Editing a nanobody against a cyanobacterial CdiI domain protein

The target is a CdiI immunity protein domain-containing protein from Cyanobacteriota.

Target sequence: MTAFLEAFWHGEGIGDGGDLEEALQAYVEVKPDDDDWPAACAAEGAEPRIERFASFEAYLDNEDALEVIPVSAQMIVDALAQRSA

Starting nanobody, numbered sequentially rather than by an antibody scheme: QVQLVESGGGMVQPGGSLRLSCAASGFTFSRYRMAWVRRAPGKGPEWVSTISAYGGTTYYADSVKGRFTISRDNAKNTLYLQMNSLKPEDTALYYCARHWSGYRRLLDEEGAYWGQGTQVTVSS

Predicted complex (target, then binder):
Amino acid sequence: MTAFLEAFWHGEGIGDGGDLEEALQAYVEVKPDDDDWPAACAAEGAEPRIERFASFEAYLDNEDALEVIPVSAQMIVDALAQRSA
Amino acid sequence: QVQLVESGGGMVQPGGSLRLSCAASGFTFSRYRMAWVRRAPGKGPEWVSTISAYGGTTYYADSVKGRFTISRDNAKNTLYLQMNSLKPEDTALYYCARHWSGYRRLLDEEGAYWGQGTQVTVSS
């Protein structure tokens, strides 16, 4: 079973992936030209988070997320660094 | 305007193979996860497979795992479904679907945009 992770920002879904690393790329893909993006993305009220589900079928069946992972500015810094490498 | 146009359906014998294509236009294809959904005669819609926007992760219904492969070519705005080892129960109208992030509903109009479908018939 492949896990399904969906990324949220300002209460809206912005992307997904099969693991945390892929799902975090959603925040990289929506990045504007802003040198302070990790901090701006994680600013108060933005509430970036990733919800993990047992499978895509569980997600479609409206099962609860197994885990809700708050996204920190550091996680976005790491994701940006990985994309650039 | 958004368009999804499926092709590649046809009649095959059990055990045969088909490759479906879905040509997408009118939106930024690479930004959306895409799916295949099918509707067998007399039945409601059934999810078949989903691929992430980047193509890094694929998901399959249990009934097709190991036999079907979803793929996409973002440079060509095209979604594919390779169907091998086809069975009579795979007979259905197959739809390409654009699935919105944050929406769990794929099998109705609320969370996805569907194409017109392409018919696959598997019979002796």

All structures and effects on binding described here are computed, not measured.

We begin with two binder edits, R31→Q in CDR1 and L106→V in CDR3. R31 has no lasting contact with the target, while L106 rests on target L60. Does the pair compromise predicted recognition?

Result: Yes, recognition is predicted to suffer. The variant cannot be placed reliably on the target. A shorter valine may fall short of target L60, but this step cannot separate the edits.

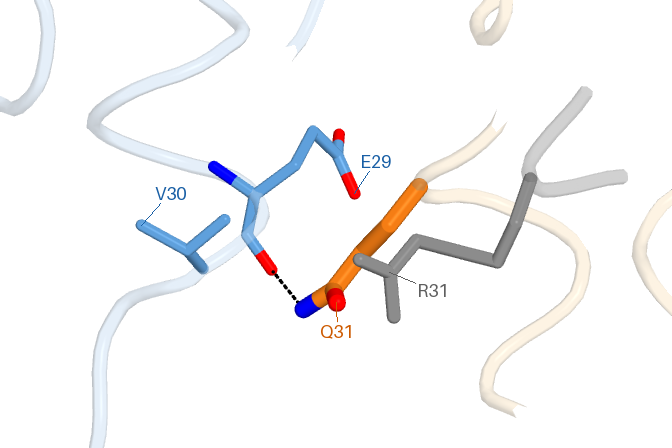
R31→Q near target E29 and V30, with the old side chain gray, the new one orange and target residues blue. Here and below, any dashes link polar atoms that lie close in one sampled model; a bond that most other predictions lack is treated as absent in the text.

Binder H99, in CDR3, lies against target F56. Is the starting design improved by H99→L?

Result: It appears not; predicted binding worsens. No dependable complex emerges. Leucine might suit an aromatic neighbour, so the loss suggests that histidine's flat shape or polar nitrogens matter.

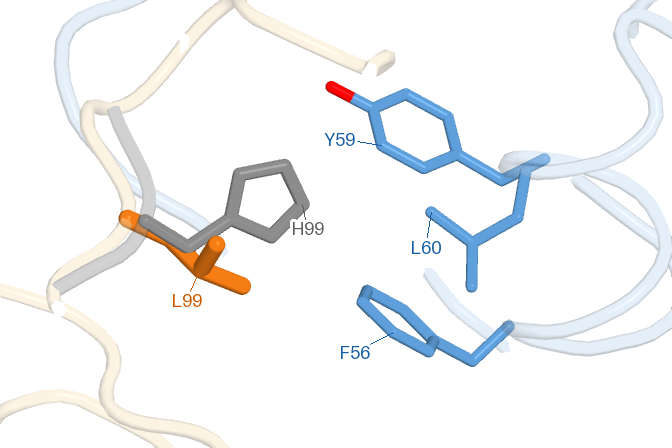
H99→L, laid onto the earlier design's pose, with target F56, Y59 and L60.

Binder R33, in CDR1, forms salt bridges with target E6 and D16, and both touches and hydrogen-bonds to target Y59. Binder Y54, in CDR2, leans on target Q25 and E29. Is a variant with R33→M and Y54→R predicted to bind worse than the running best?

Result: Yes, it is modelled as worse. Its position on the target is uncertain. Losing the salt bridges, the aromatic packing or both could be responsible.

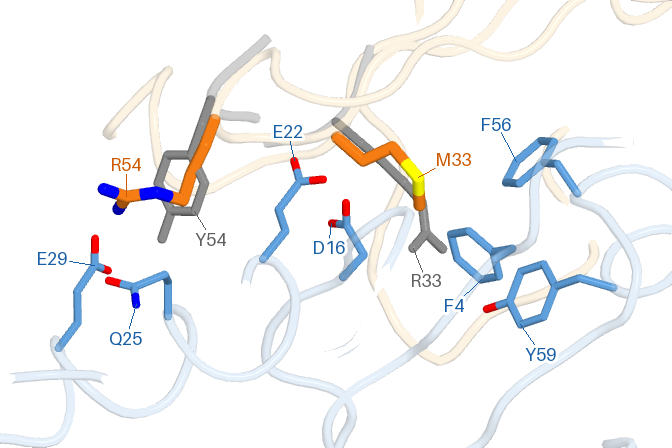
R33→M and Y54→R among target F4, D16, Q25, E29 and Y59.

The binder's own Y59, in CDR2, sits against target T2, F4 and F56 and hydrogen-bonds to the backbone of target A3 and G17. What consequence does Y59→F have for binding?

Result: Predicted binding becomes weaker. No convincing arrangement is found. Only the hydroxyl has gone, so its hydrogen bonding probably helps locate the ring.

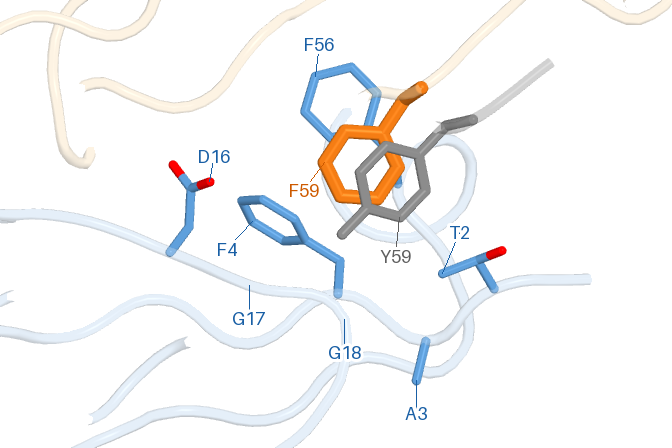
Binder Y59→F beside target T2, A3, F4, G17 and F56.

In CDR3, binder S101 touches target G13 and I14, while binder E110 has no consistent target partner. Can you tell me whether S101→G with E110→D leaves binding better or worse?

Result: Worse, by prediction. The binding geometry is unresolved. Glycine may sacrifice contact and loosen the loop, though E110→D could contribute.

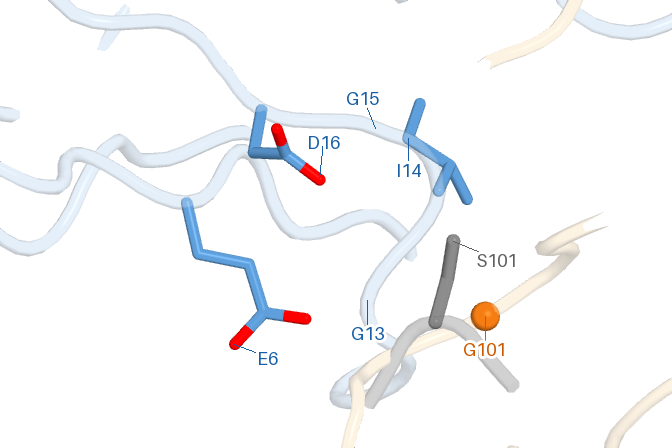
S101→G beside target E6 and G13 through D16.

Return to binder R33 and its salt bridges with target E6 and D16. Is R33→Y expected to enhance or reduce affinity?

Result: It is expected to reduce it. The variant finds no clear seat on the target. Tyrosine can hydrogen-bond, but presumably cannot stand in for a positive charge between two acids.

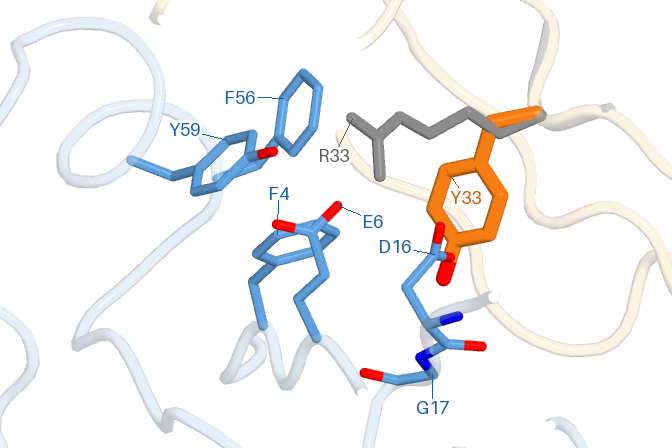
R33→Y, laid onto the earlier design's pose, with target F4, E6, D16 and Y59.

R33→W puts a broad double ring in place of that same arginine, next to target E6, D16 and Y59. Does it compromise recognition?

Result: Yes, modelled recognition is compromised. There is no trustworthy complex to inspect. Lost charge and rigid bulk are both plausible causes.

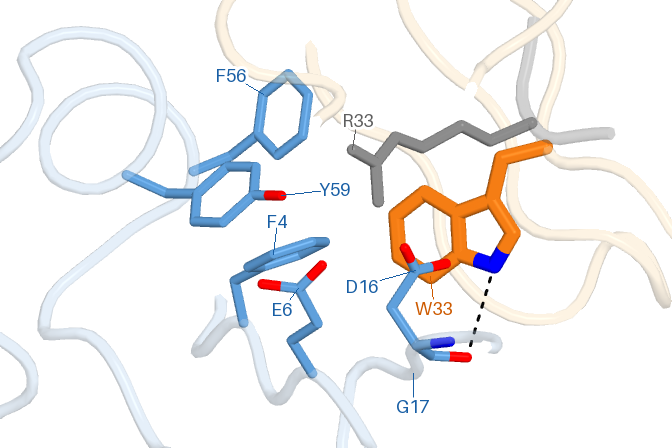
R33→W with target F4, E6, D16, F56 and Y59.

Binder R104, in CDR3, lies along target F53, Y59 and N62 and hydrogen-bonds to the backbone of target Y59 and E63. Is the binder improved by R104→G?

Result: It appears not; computed binding worsens. The partners adopt no definite arrangement. Arginine offers a long stem for packing and a tip that donates hydrogen bonds, and both are probably missed.

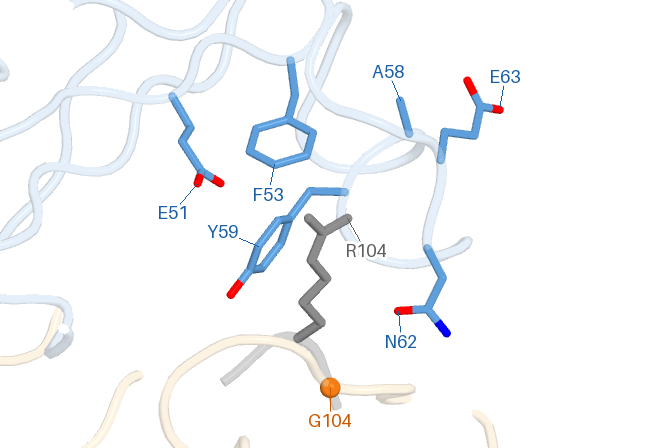
R104→G with target F53, Y59, N62 and E63.

Binder T50, in CDR2, touches target F56. Is the T50→V variant worse at binding than the running best?

Result: Yes, it is predicted to be worse. It cannot be positioned with confidence. Valine is about threonine's size, so the hydroxyl may matter, though the contact with target F56 does not explain why. The starting design remains the running best.

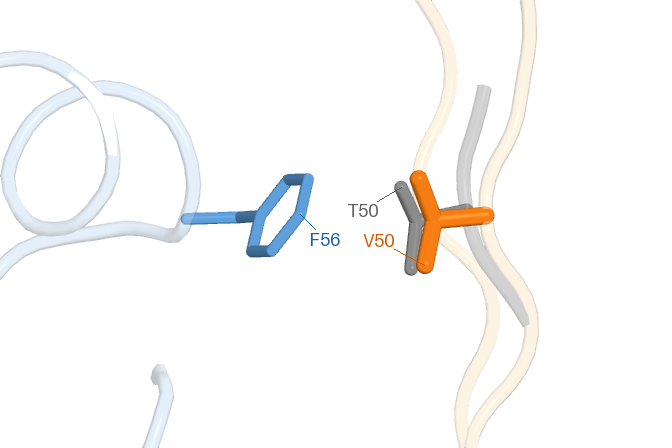
T50→V next to target F56.

Now combine R33→M with S101→Y. Binder R33 pairs with target E6 and D16, and binder S101 touches target G13 and I14. What consequence do these edits have for binding?

Result: Predicted binding becomes stronger, and both edits are carried forward. M33 nestles against target F4 and D16. Y101 spreads over target E6 and the strand from G13 to D16, hydrogen-bonding to D16. Tyrosine plausibly takes over the acids that arginine releases, while flexible methionine fits alongside. R33→M fared worse when paired with Y54→R, so its company matters, and neither edit here can take sole credit.

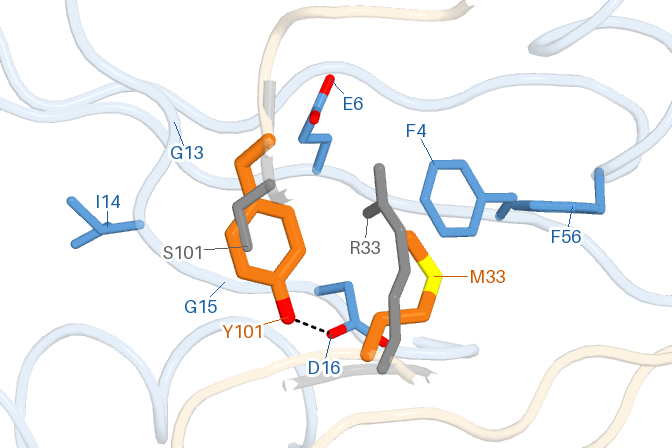
S101→Y and R33→M with target F4, E6, G13 through D16, and F56.

The binder's new M33 rests on target F4 and D16. Can you tell me whether M33→F leaves binding better or worse than the running best?

Result: Far worse, by prediction. No reliable placement survives. Tyrosine, tryptophan and phenylalanine have now all lost here, suggesting that this space takes a flexible chain more readily than a ring.

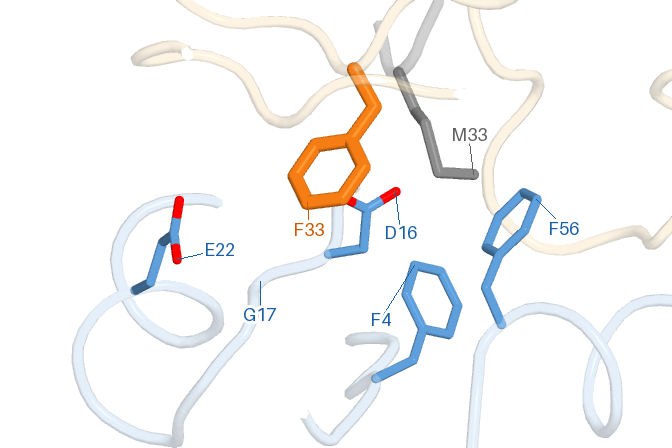
M33→F with target F4, D16, G17, E22 and F56.

Binder Y101 covers target E6 and G13 through D16, a patch holding two acids. Is Y101→R expected to enhance or reduce affinity?

Result: It is expected to reduce it greatly. R101 only touches target G13 and bonds to its backbone, forming no salt bridge. Binder R104 also loses its bond to the backbone of target Y59. The ring's broad coverage seems more useful here than a complementary charge.

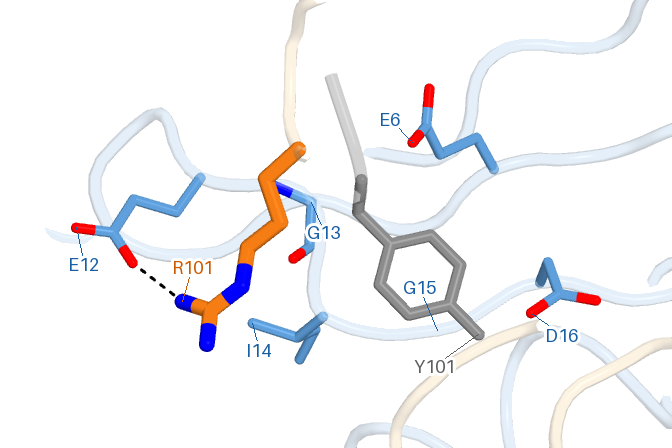
Y101→R with target E6 and E12 through D16.

Binder G55, in CDR2, makes no sustained contact with the target. Does G55→K compromise recognition?

Result: No, predicted recognition improves, and K55 joins the running best. It forms a salt bridge with target E21, lies against E21 and E22, and hydrogen-bonds to E22 through its own backbone. Neighbouring binder Y54 gains a backbone bond to target E22 and contact with Q25 and A26. Lysine likely complements this acidic helix and helps settle the loop against it.

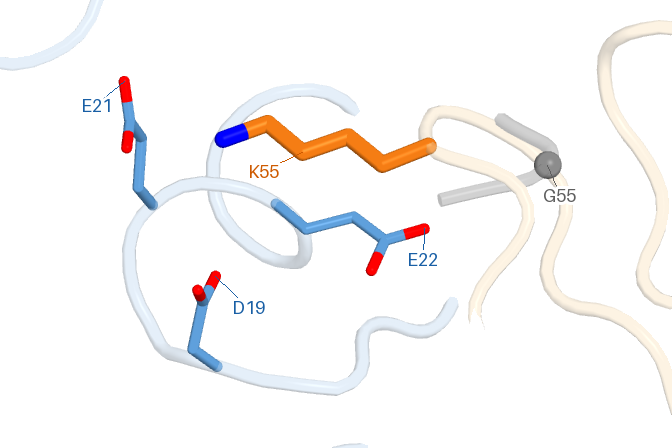
G55→K near target D19, E21 and E22.

In the running best, binder H99 now hydrogen-bonds to target E6 and Y59 and presses on that tyrosine. Is this binder improved by H99→L?

Result: It appears not; modelled binding worsens. L99 meets target F56 instead, while binder M33 and L106 both lose that ring. Binder G102 gains a backbone bond to target Y59, apparently too little to compensate. Leucine has lost in two settings, which points to a need for histidine's polar ring.

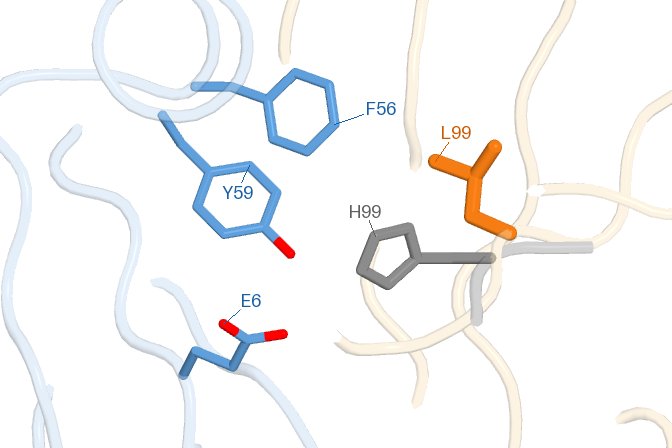
H99→L with target E6, F56 and Y59.

Binder R105, in CDR3, has no regular partner on the target. Is the R105→G variant worse at binding than the running best?

Result: No, it is predicted to be better, and G105 is kept. Glycine makes no lasting contact either, so the contacts do not explain the gain. Perhaps a freer backbone eases the placement of binder R104 and L106.

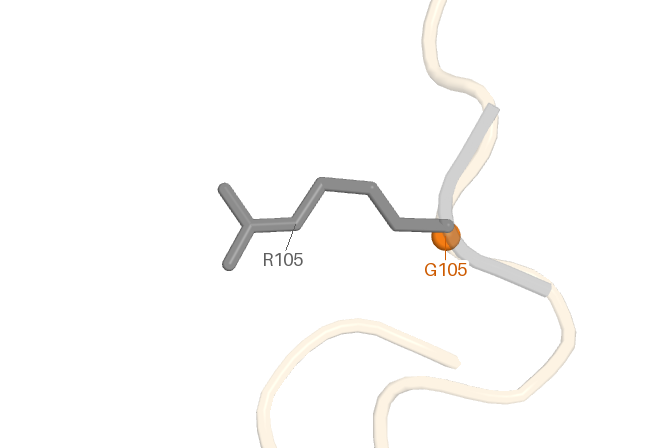
R105→G, with no target residue close enough to be drawn.

Binder S52, in CDR2, hydrogen-bonds to target E22, and the backbone of binder G102, in CDR3, bonds to target E6. What consequence do S52→Q and G102→S together have for binding?

Result: Computed binding becomes much weaker. The model gives no credible complex. Both edits enlarge small residues at close polar contacts, so crowding is plausible at either site.

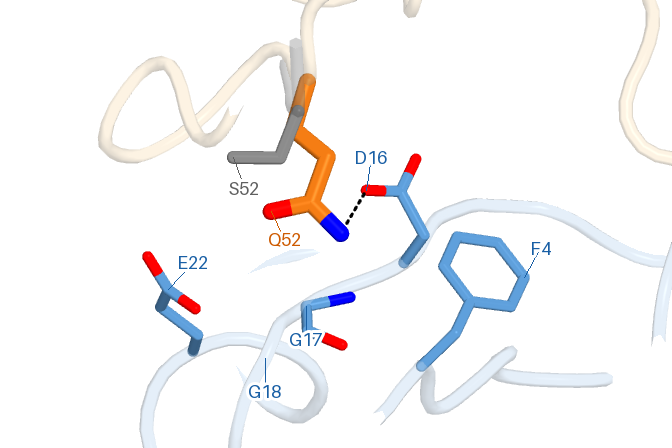
S52→Q with target F4, D16, G17, G18 and E22.

Binder R104 still lies along target F53, Y59 and N62, bonding to the backbone of target Y59 and E63. Can you tell me whether R104→L leaves binding better or worse?

Result: Much worse, in the prediction. L104 keeps no steady hold on the target. Binder Y54 also loses target E29, and binder L106 loses target L60. With glycine and leucine both falling short, arginine's reach and hydrogen bonding probably anchor this edge.

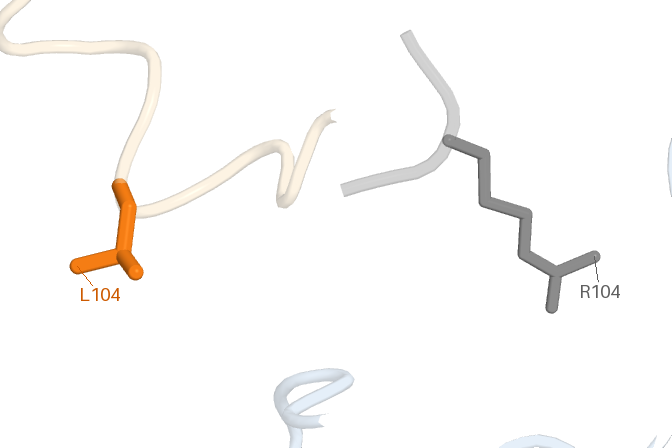
R104→L, with the old binder laid onto the new pose and no target residue close enough to be drawn.

Binder Y101 spans target E6 and G13 through D16, and binder G102 bonds to E6 through its backbone. Is Y101→T with G102→A expected to enhance or reduce affinity?

Result: It is expected to reduce it sharply. T101 makes only a backbone bond to target Y59, and A102 just grazes target E6 and G13. Binder H99 loses its bond to target Y59, and binder Y54 leaves target A26, although binder K55 gains packing against target E21 and binder R104 a bond to target N62. Losing the ring is a likely cause, but alanine may share the blame.

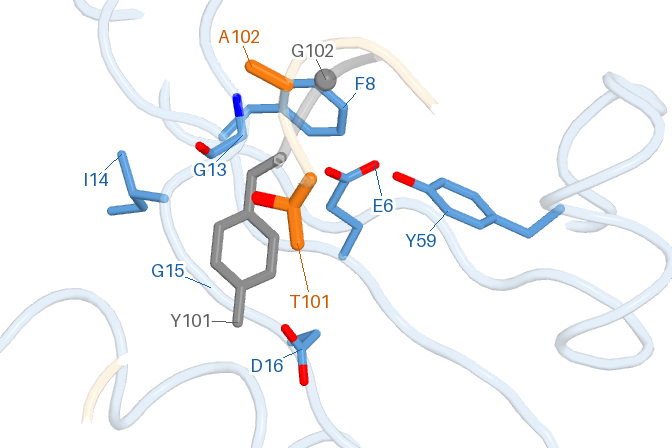
Y101→T and G102→A with target E6, F8, G13 through D16, and Y59.

Binder T50 touches target F56, while binder K55 forms a salt bridge with target E21 and also engages E22. Does T50→I with K55→H compromise recognition?

Result: Yes, predicted recognition is severely compromised. No firm binding geometry emerges. Histidine, shorter and mostly neutral, would struggle to keep the salt bridge, and isoleucine removes the threonine hydroxyl as valine did. Either could be responsible.

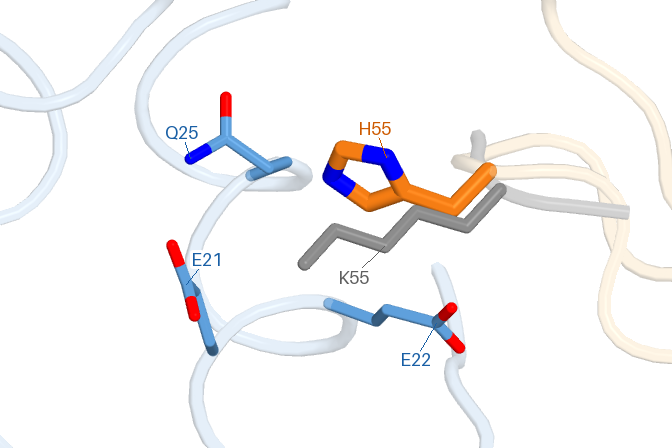
K55→H with target E21, E22 and Q25.

The overall best design carries R33→M, G55→K, S101→Y and R105→G. It is predicted to bind far better than the start, with moderate confidence in the modelled interface.

Its sequence is: QVQLVESGGGMVQPGGSLRLSCAASGFTFSRYMMAWVRRAPGKGPEWVSTISAYKGTTYYADSVKGRFTISRDNAKNTLYLQMNSLKPEDTALYYCARHWYGYRGLLDEEGAYWGQGTQVTVSS

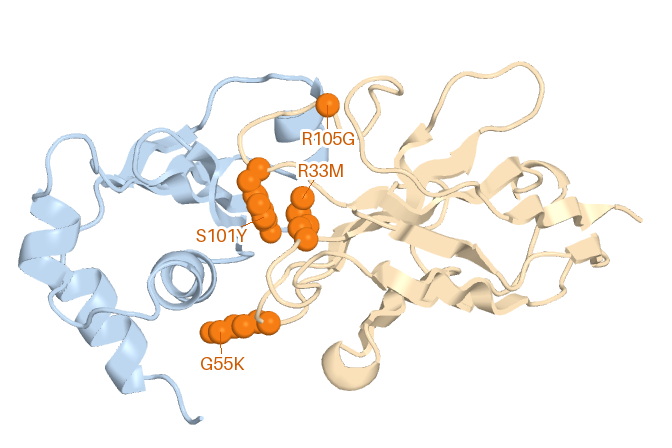
The whole final complex, with the target pale blue, the binder pale orange and the side chains that differ from the start as orange spheres.

So what does this target want from a binder? Over target E6 and the G13 to D16 strand, the predictions favor a broad, hydrogen-bonding tyrosine at binder position 101, paired with flexible methionine at 33 and flanked by polar H99. They favor arginine at 104 to reach the backbone of target Y59 and E63, with glycine beside it at 105. At the target's acidic E21 and E22, they favor lysine at 55, supported by hydrogen bonds from binder S52, Y54 and T57. Target F56 is surrounded by binder M33, W47, T50, Y59 and L106, yet even there the hydroxyls of T50 and Y59 are preferred.

The predictions argue against aromatic rings at binder position 33, leucine at 99, arginine at 101 and shorter, nonpolar residues at 104. Enlarging S52 or G102 also looks risky, though those edits come only in pairs. Throughout, they favor side chains that combine packing with a well-placed polar group over added hydrophobic bulk alone.